Researcher: The target is Bacteriocin-protection, YdeI or OmpD-Associated, from Bacteroidota.

Target sequence: MEGYFKDKQIVRQLEKSKGGYFFLIINSETVEQLTRKKQTRLICRLDGKISFQCGLNHYGDGNFFIIISSKNMKAINKNDGDLIYFEISEDPNPLGAEIPETVQILLEQDAVLKEKFDLLTDGKKRSILFQVNKIKDIDKQVIKTIGLINNPNMGRPKKL

Starting minibinder sequence: KSLAEAIFELFDDMYMAPGGAEDQEEYFDEQFDEIVDENSDLSEEEKEEKYEEVREEFRQLRRDIIKQIQ

Co-folded model of the target and the binder:
């Protein structure tokens, strides 16, 4: 089964004074089994109980880590130093999120907006969808979607 | 919510967002000014200083995780 692997790993926690994030080391041998390598989004399932979307964070020599939220750690009743069984698969959704109905309707009804959206990089598309998915108010979703598509370079310029 | 809380949420979003380190920093650069404007009254000079501070804080977090792994 392409883009899928499972293993076990000790979960570690960053020192609380430095943020206390939980992380799981993913060895380079495991990552080489992925079809899209480090550029793809993943779905991680822990102890057969919960699933979440994640990305790989490179830390040298082809080795990676993923971040596990405190909420997910609590859901599996695990802590720093515990053994976790994990399954990693490539996320079948190329944008990493479902396109909200509001965005679908906007793009269906406005060909100019659709053309602008389609010309964006996958990274920009993912960022827009991620931001819009956080908004509960439909009217605010509409405003945000139009604003982001029309002004994709509003943020700070990329530094070298 | 406070600026500190908004920045913490930004870090969570960066780690949960799709893509690798380049996508994470691009997302930070896209979002930072709006987050500061919505959650503080910083001047443009103060906002620039905060940008460099928070950007380095995120990079230091990655280095701290890497150091603890190694």
């Amino acid at each position: 089964m392409e883009g899928y692997f499972k293993d076990k790993q000790i979960v570690r926690q960053l020192e609380k004074s430095k943020g206390g994030y939980f992380f799981l080391i993913i060895n380079s041998e495991t990552v080489e089994q992925l079809t899209r390598k480090k550029q793809t989004r993943l779905i991680c399932r822990l102890d057969g109980k919960i699933s979440f979307q994640c990305g790989l964070n490179h830390y040298g020599d082809g080795n990676f880590f993923i971040i596990i939220s405190s909420k997910n750690m609590k859901a599996i009743n695990k802590n720093d130093g515990d053994l976790i069984y994990f399954e990693i698969s490539e996320d079948p959704n190329p944008l990493g999120a479902e396109i909200p109905e509001t965005v679908q309707i906007l793009l269906e009804q406005d060909a100019v907006l659709k053309e602008k959206f389609d010309l964006l990089t996958d990274g920009k598309k993912r960022s827009i969808l991620f931001q819009v998915n956080k908004i509960k108010d439909i009217d605010k979703q509409v405003i945000k979607t139009i604003g982001l598509i029309n002004n994709p370079n509003m943020g700070r310029p990329k530094k070298l | 919510k406070s600026l500190a809380e908004a920045i913490f949420e930004l870090f969570d979003d960066m780690y949960m967002a799709p893509g690798g380190a380049e996508d994470q920093e691009e997302y930070f650069d896209e979002q930072f000014d709006e987050i500061v404007d919505e959650n503080s009254d910083l001047s443009e000079e103060e906002k620039e200083e905060k940008y460099e501070e928070v950007r380095e804080e995120f990079r230091q977090l990655r280095r701290d995780i890497i150091k603890q792994i190694q």

Modeller: All structures and effects on binding here are computed estimates, and none has been tested by experiment.

Researcher: Does the I65W design retain less affinity for the target than the starting binder?

Modeller: No, it is predicted to retain about the same, so the starting binder stays as the template. Ile65, on the binder's third helix, rests against target Leu14, Phe23 and Phe65. Tryptophan gives up Phe23 but reaches target Tyr21, Ile67 and Lys18, hydrogen bonding to the Lys18 backbone. Binder Arg62 and Gln68 lose hydrogen bonds, which may offset the wider reach.

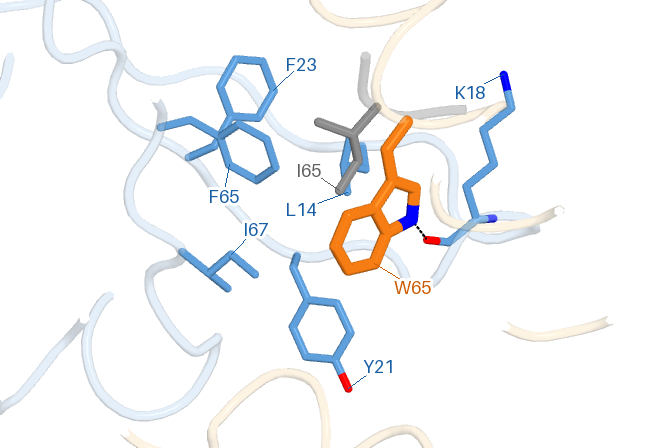
I65W, with the old side chain gray, the new one orange, and target Leu14, Lys18, Tyr21, Phe23, Phe65 and Ile67 blue. In every panel, a dashed line is a polar contact in that particular model; the text follows the consensus of the predictions, so the two can differ.

Researcher: Predict the outcome of F32D on complex formation.

Modeller: Complex formation is predicted to be disfavoured, and the edit is dropped. Phe32, on the binder's second helix, only grazes target Arg156, and the aspartate design cannot be placed reliably on the target. So faint a contact explains little, though the ring may help hold the binder's own helices together.

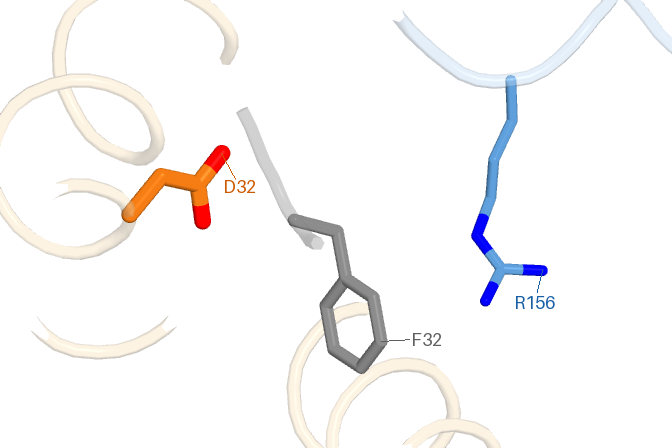
F32D laid onto the template's pose, beside target Arg156.

Researcher: Evaluate the effect of D13N+R62F on affinity.

Modeller: No discernible effect is predicted, so the template stands. On the binder's first helix, Asp13 lies against target Phe130 and forms a salt bridge with Lys134, whereas asparagine offers just a hydrogen bond to that lysine. At binder position 62, hydrogen bonds to target Asn57 and the His58 backbone give way to ring packing against Asn57 and Phe65. The edits could each be harmless or could cancel out.

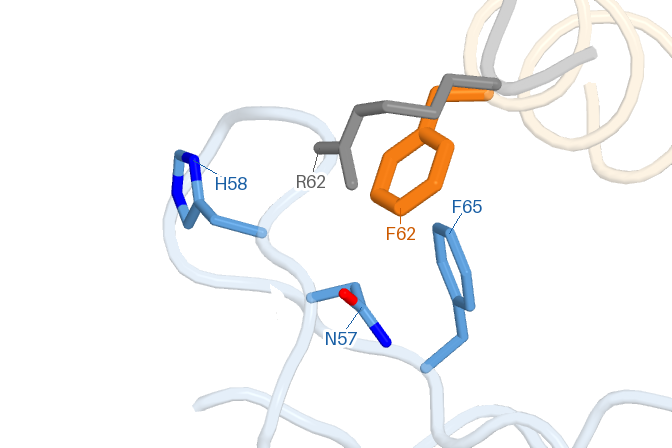
R62F with target Asn57, His58 and Phe65.

Researcher: Determine whether binding rises after Y15L.

Modeller: Yes, predicted binding rises, and this design becomes the template. Leucine on the first helix meets the same target residues as tyrosine, Tyr21 and Ile67, while binder Asp12 now also leans against Tyr21. With the partners unchanged, a plausible inference is that the smaller nonpolar side chain fits this patch more comfortably.

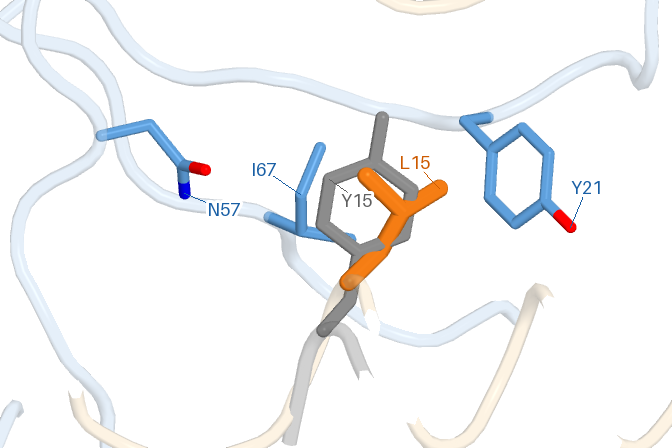
Y15L with target Tyr21, Asn57 and Ile67.

Researcher: Does the Q68E design retain less affinity than the template?

Modeller: No, its computed affinity is about equal, and the edit is not kept. Near the end of the third helix, binder Gln68 makes backbone-mediated hydrogen bonds with target Arg12 and Gln13 and touches Phe23. Glutamate forms a salt bridge with Arg12 and lies against Leu14 and Phe23. The new charge pair may only repay the lost hydrogen bonds.

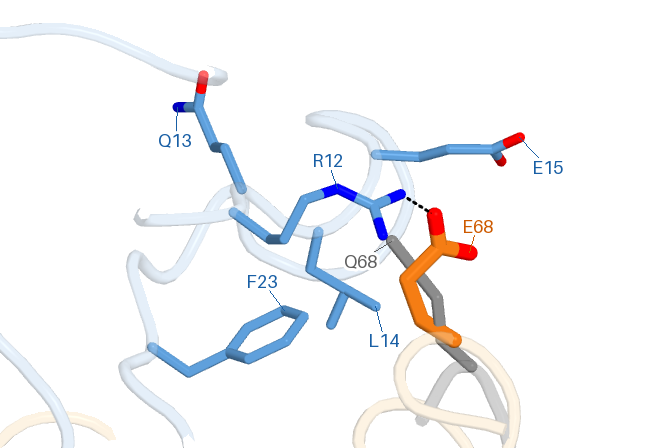
Q68E with target Arg12, Gln13, Leu14, Glu15 and Phe23.

Researcher: What does E30K do to complex formation?

Modeller: It is predicted to leave complex formation unaffected, so the template keeps Glu30. This second-helix glutamate pairs with target Lys124 and hydrogen bonds to Ser127. Lysine puts a like charge near Lys124 but finds the backbone of target Pro152, and binder Pro18 gains a backbone hydrogen bond with target Gly55. Those gains may compensate, and the salt bridge appears dispensable.

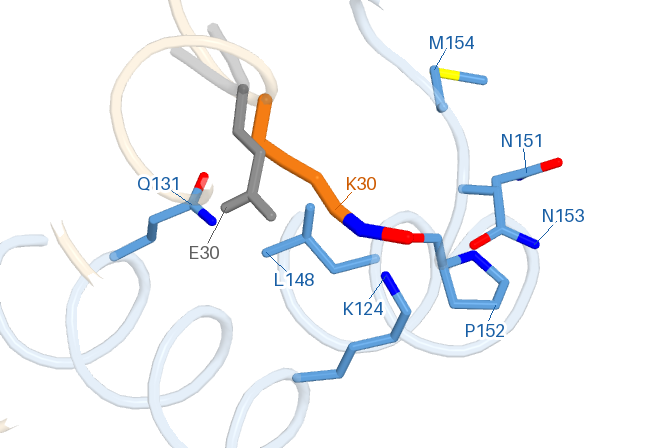
E30K with target residues including Lys124, Gln131 and Pro152.

Researcher: Evaluate the effect of R59Y+R62K on affinity.

Modeller: Predicted affinity increases greatly, and both third-helix edits enter the template. Binder Arg59 has no lasting target contact, whereas the new tyrosine settles against the target's own Tyr59. Binder Lys62 keeps the hydrogen bond to the target His58 backbone and trades the one to Asn57 for packing against Phe65. Farther off, binder Pro18 and Ala21 pair backbone to backbone with target Gly55 and Leu56. Aromatic packing and a better seated loop could both contribute, but neither edit can be credited alone.

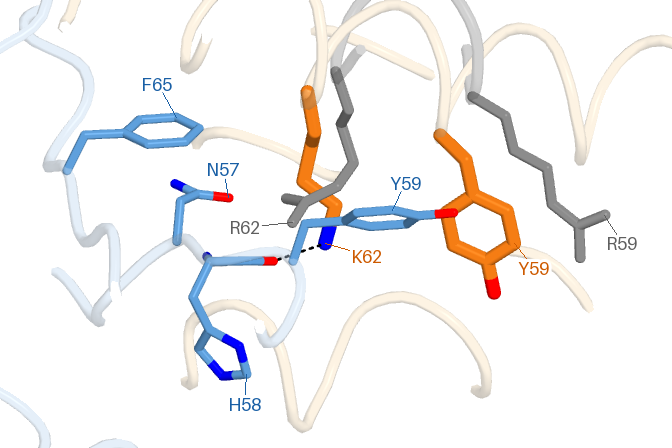
R59Y+R62K with target Asn57, His58, Tyr59 and Phe65.

Researcher: Determine whether binding rises after I65R.

Modeller: No, modelled binding falls sharply, and the template keeps Ile65. Isoleucine sits among target Leu14, Phe23 and Phe65, while the arginine design has no dependable bound arrangement. Since bulky tryptophan is tolerated here, the likelier problem is the cost of burying a charge in a hydrophobic patch.

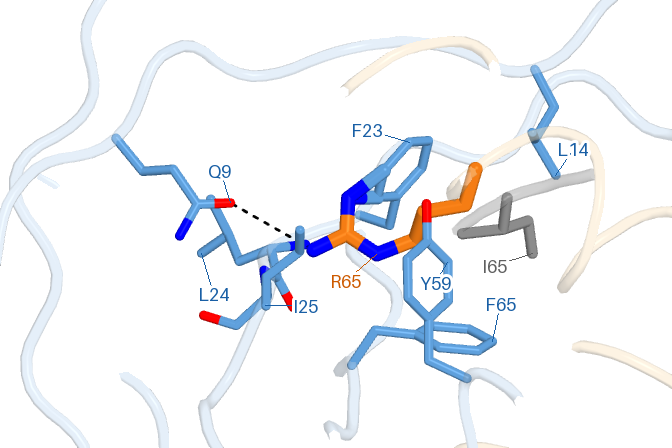
I65R with target residues including Leu14, Phe23, Ile25 and Phe65.

Researcher: Does the I66V design retain less affinity than the template?

Modeller: No, it is expected to hold about the same, and the template is unchanged. Ile66, on the binder's third helix, contacts target Tyr59, Asp61, Asn63 and Phe65. Valine keeps all but Asp61. Binder Lys62 adds packing against target His58 and Tyr59, while binder Arg63 loses its hydrogen bond to that tyrosine. A shorter branched side chain seems sufficient.

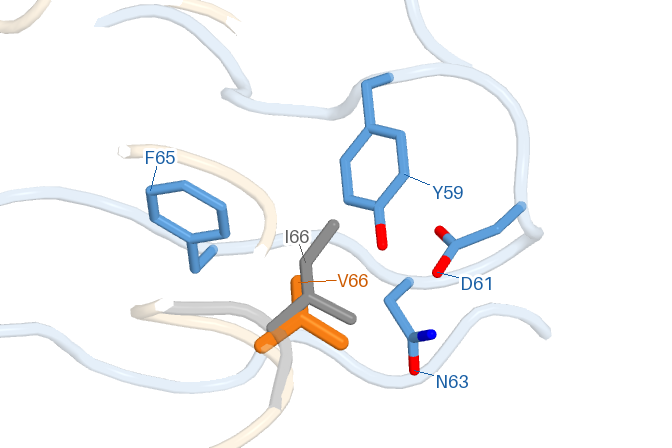
I66V with target Tyr59, Asp61, Asn63 and Phe65.

Researcher: Predict the outcome of Y51D on complex formation.

Modeller: Complex formation is predicted to be strongly disfavoured, so the edit is set aside. Binder Tyr51, on the third helix, lies against target Arg156. Aspartate makes no stable target contact despite its complementary charge. The binder shifts, losing the backbone hydrogen bond from its Leu15 to target Asn57 and gaining a salt bridge from its Asp23 to target Arg41. The ring probably gives Arg156 a broad surface that a short acid cannot supply.

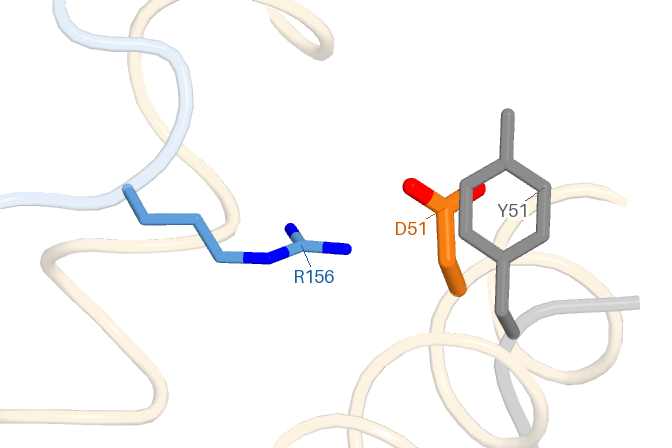
Y51D with target Arg156.

Researcher: How does L15E+E30A affect affinity?

Modeller: Computed affinity decreases greatly, and neither edit is kept. The binder moves, and its position 15 leaves target Tyr21, Ile67 and Asn57 for Phe52, Ile68, Ser69 and Asn72. Binder Ala30 touches target Gln131 in place of the polar links to Lys124 and Ser127. Because position 30 tolerates lysine, suspicion falls on a charge replacing the nonpolar Leu15, though this pair does not isolate it.

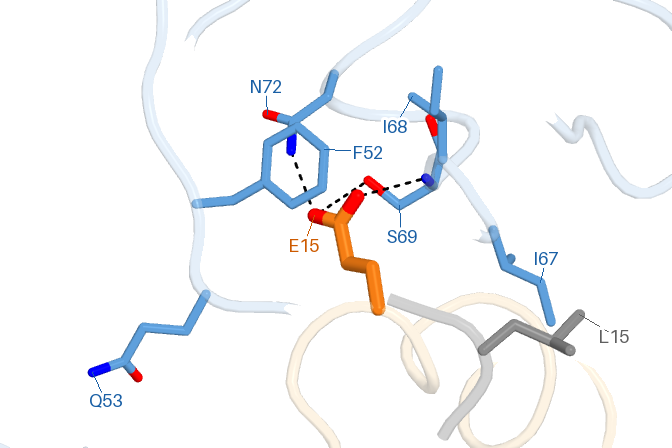
L15E, with the old binder laid onto the new pose, near target Phe52, Ile67, Ile68, Ser69 and Asn72.

Researcher: Determine whether binding rises after A17F+K67R.

Modeller: No, predicted binding stays flat, and the template stands. In the binder's loop, Ala17 only brushes target Gly55 and Phe130, while phenylalanine lies against Arg126, Ser127 and Phe130. However, binder Pro18 and Ala21 lose their backbone hydrogen bonds to the target, so the ring may gain packing at the loop's expense. Neither lysine nor arginine at third-helix position 67 engages the target consistently.

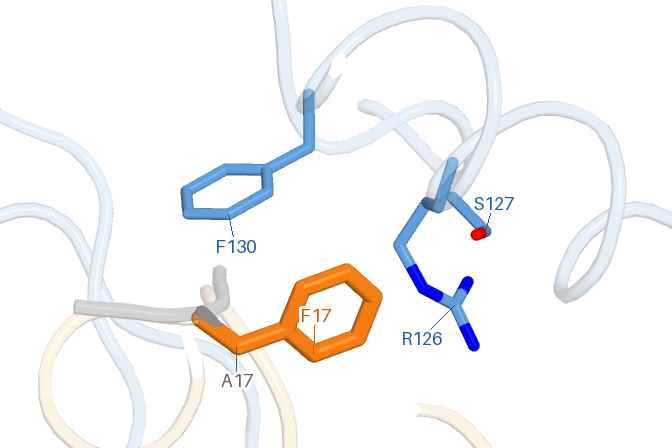
A17F with target Arg126, Ser127 and Phe130.

Researcher: Does the E22D+K62R design retain less affinity than the template?

Modeller: Yes, it is predicted to retain far less, and both edits are dropped. Binder position 22, early in the second helix, switches from packing against target Gln39 to hydrogen bonding with it. Binder Arg62 hardly reaches target His58, lacking lysine's hydrogen bond there and its contact with Phe65. The packing between binder Tyr59 and target Tyr59 also disappears. Arginine may sit poorly beside that tyrosine pair, but E22D could share the responsibility.

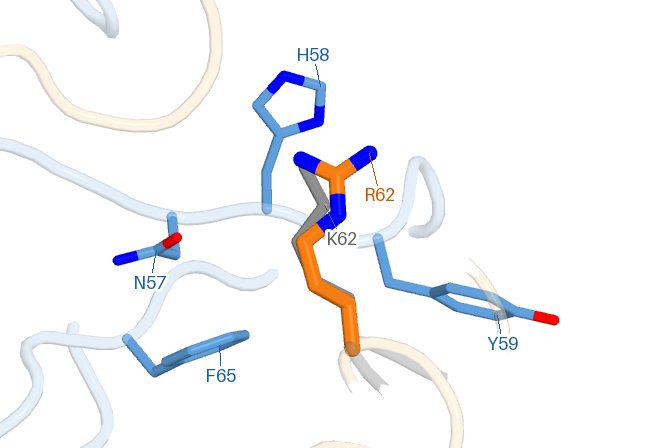
K62R with target Asn57, His58, Tyr59 and Phe65.

Researcher: Predict the outcome of Y51Q on complex formation.

Modeller: It is predicted to be heavily disfavoured, so Tyr51 remains in the template. Glutamine hydrogen bonds to target Arg156 in place of the ring's packing, and binder Lys47 ends up near that like-charged arginine. Backbone hydrogen bonds from binder Leu15, Pro18 and Ala21 to the target vanish. Together with Y51D, this suggests that a smaller polar group cannot stand in for the ring.

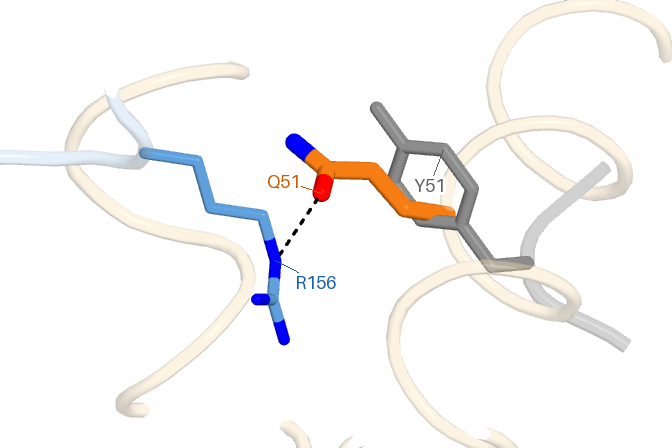
Y51Q with target Arg156.

Researcher: Evaluate the effect of E34Q on affinity.

Modeller: There is no discernible effect on modelled affinity, and the template keeps Glu34. This second-helix residue just skims target Lys144, and glutamine comes similarly lightly against target Met154. Binder Ala17 and Pro18 pick up contacts with target Phe130 and Gln53 without evident benefit. The charge seems to matter little at this edge of the interface.

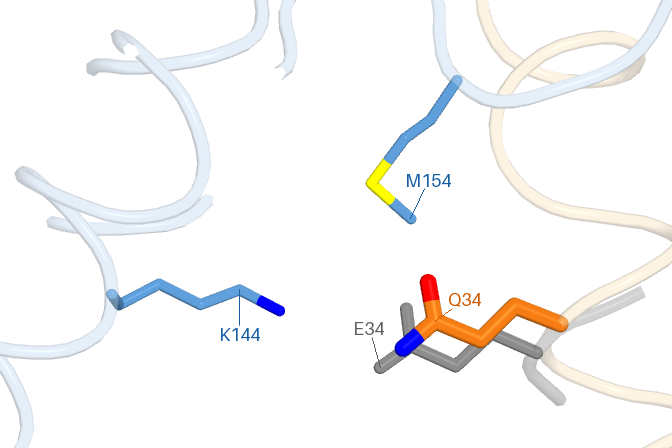
E34Q with target Lys144 and Met154.

Researcher: Does binding rise after M16N?

Modeller: No, it is predicted to fall steeply, and the edit is discarded. Met16, on the binder's first helix, rests against target Ile67 and Ser69. The shorter, polar asparagine makes only glancing contacts with target Gln53, Ser69, Asn72 and Phe130. Binder Asp12 also lets go of target Tyr21, and binder Lys62 of target Phe65. Methionine's flexible, nonpolar reach probably helps seat this helix.

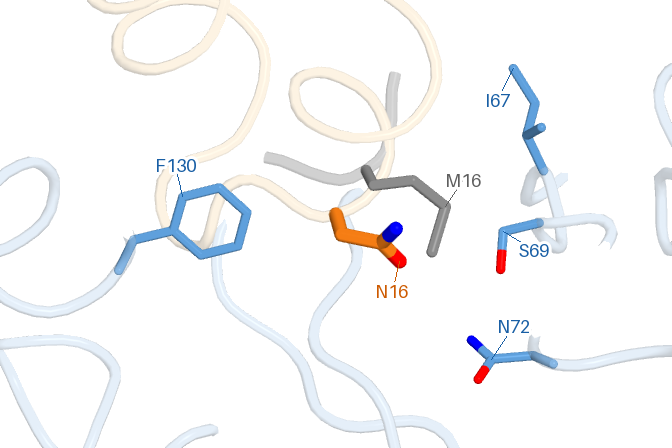
M16N with target Ile67, Ser69, Asn72 and Phe130.

Researcher: Does the F8K design retain less affinity than the template?

Modeller: No, it is predicted to hold more, and it becomes the template. Phe8, on the binder's first helix, scarcely meets target Tyr21. Lysine hydrogen bonds to that tyrosine and lies against target Gly19. The binder's loop gains contacts with target Phe130 and Gln53, although binder Asp64 loses its salt bridge to target Lys18. A long side chain with a polar tip seems to suit this spot better than an underused ring.

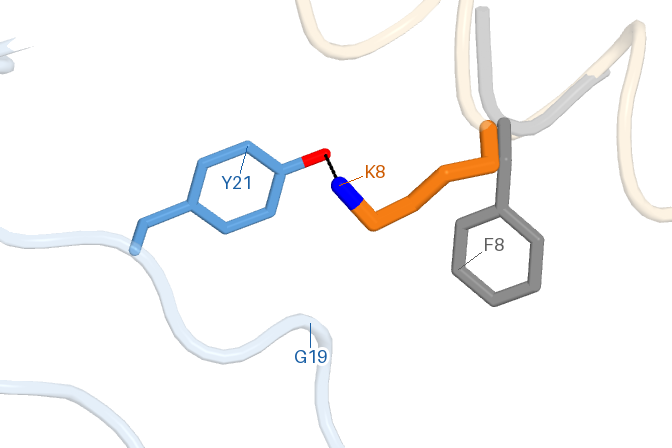
F8K with target Gly19 and Tyr21.

Researcher: Predict the outcome of E34W on complex formation.

Modeller: It is predicted to leave complex formation unaffected, and the edit is not carried forward. Tryptophan, like glutamate, has only marginal contact with target Lys144. As with E34Q, binder position 34 appears too peripheral for its chemistry to count for much.

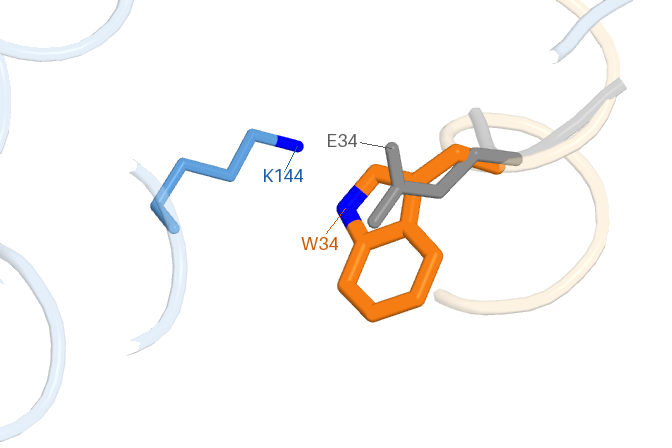
E34W with target Lys144.

Researcher: Which design is best overall?

Modeller: The one carrying F8K+Y15L+R59Y+R62K. It is predicted to bind far better than the starting binder, with a confidently modelled interface.

Its sequence is: KSLAEAIKELFDDMLMAPGGAEDQEEYFDEQFDEIVDENSDLSEEEKEEKYEEVREEFYQLKRDIIKQIQ

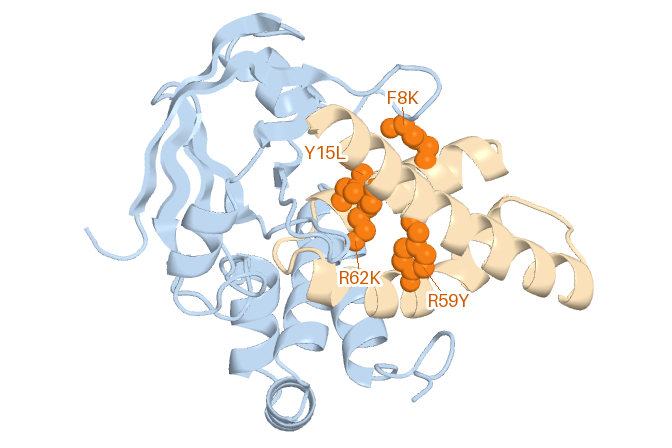
The whole final complex, with the target pale blue, the binder pale orange and the side chains that differ from the start as orange spheres.

Researcher: What does this target want from a binder?

Modeller: The predictions favour nonpolar packing bordered by hydrogen bonds. On the binder's first helix, that means leucine at 15 and methionine at 16 against the target's Tyr21 and Ile67 patch, with Lys8 and Asp12 of the binder hydrogen bonding to that tyrosine. On the third helix, they favour hydrophobic side chains at 65, 66 and 69 around target Phe23 and Phe65, with some freedom of size at 65 and 66. They also favour tyrosine at 51 against target Arg156, and tyrosine at 59 together with lysine at 62 along target His58, Tyr59 and Phe65. The best design pairs the backbone of its Pro18 and Ala21 with target Gly55 and Leu56.

Binder positions 30, 34 and 68 are more forgiving, and an extra contact or salt bridge does not by itself improve predicted binding. The predictions argue against a charge at 65, aspartate in place of Phe32, and smaller polar replacements for Met16 or Tyr51. Less certainly, because the evidence comes from paired edits, they also argue against glutamate at 15 and against arginine at 62 when the binder has tyrosine at 59.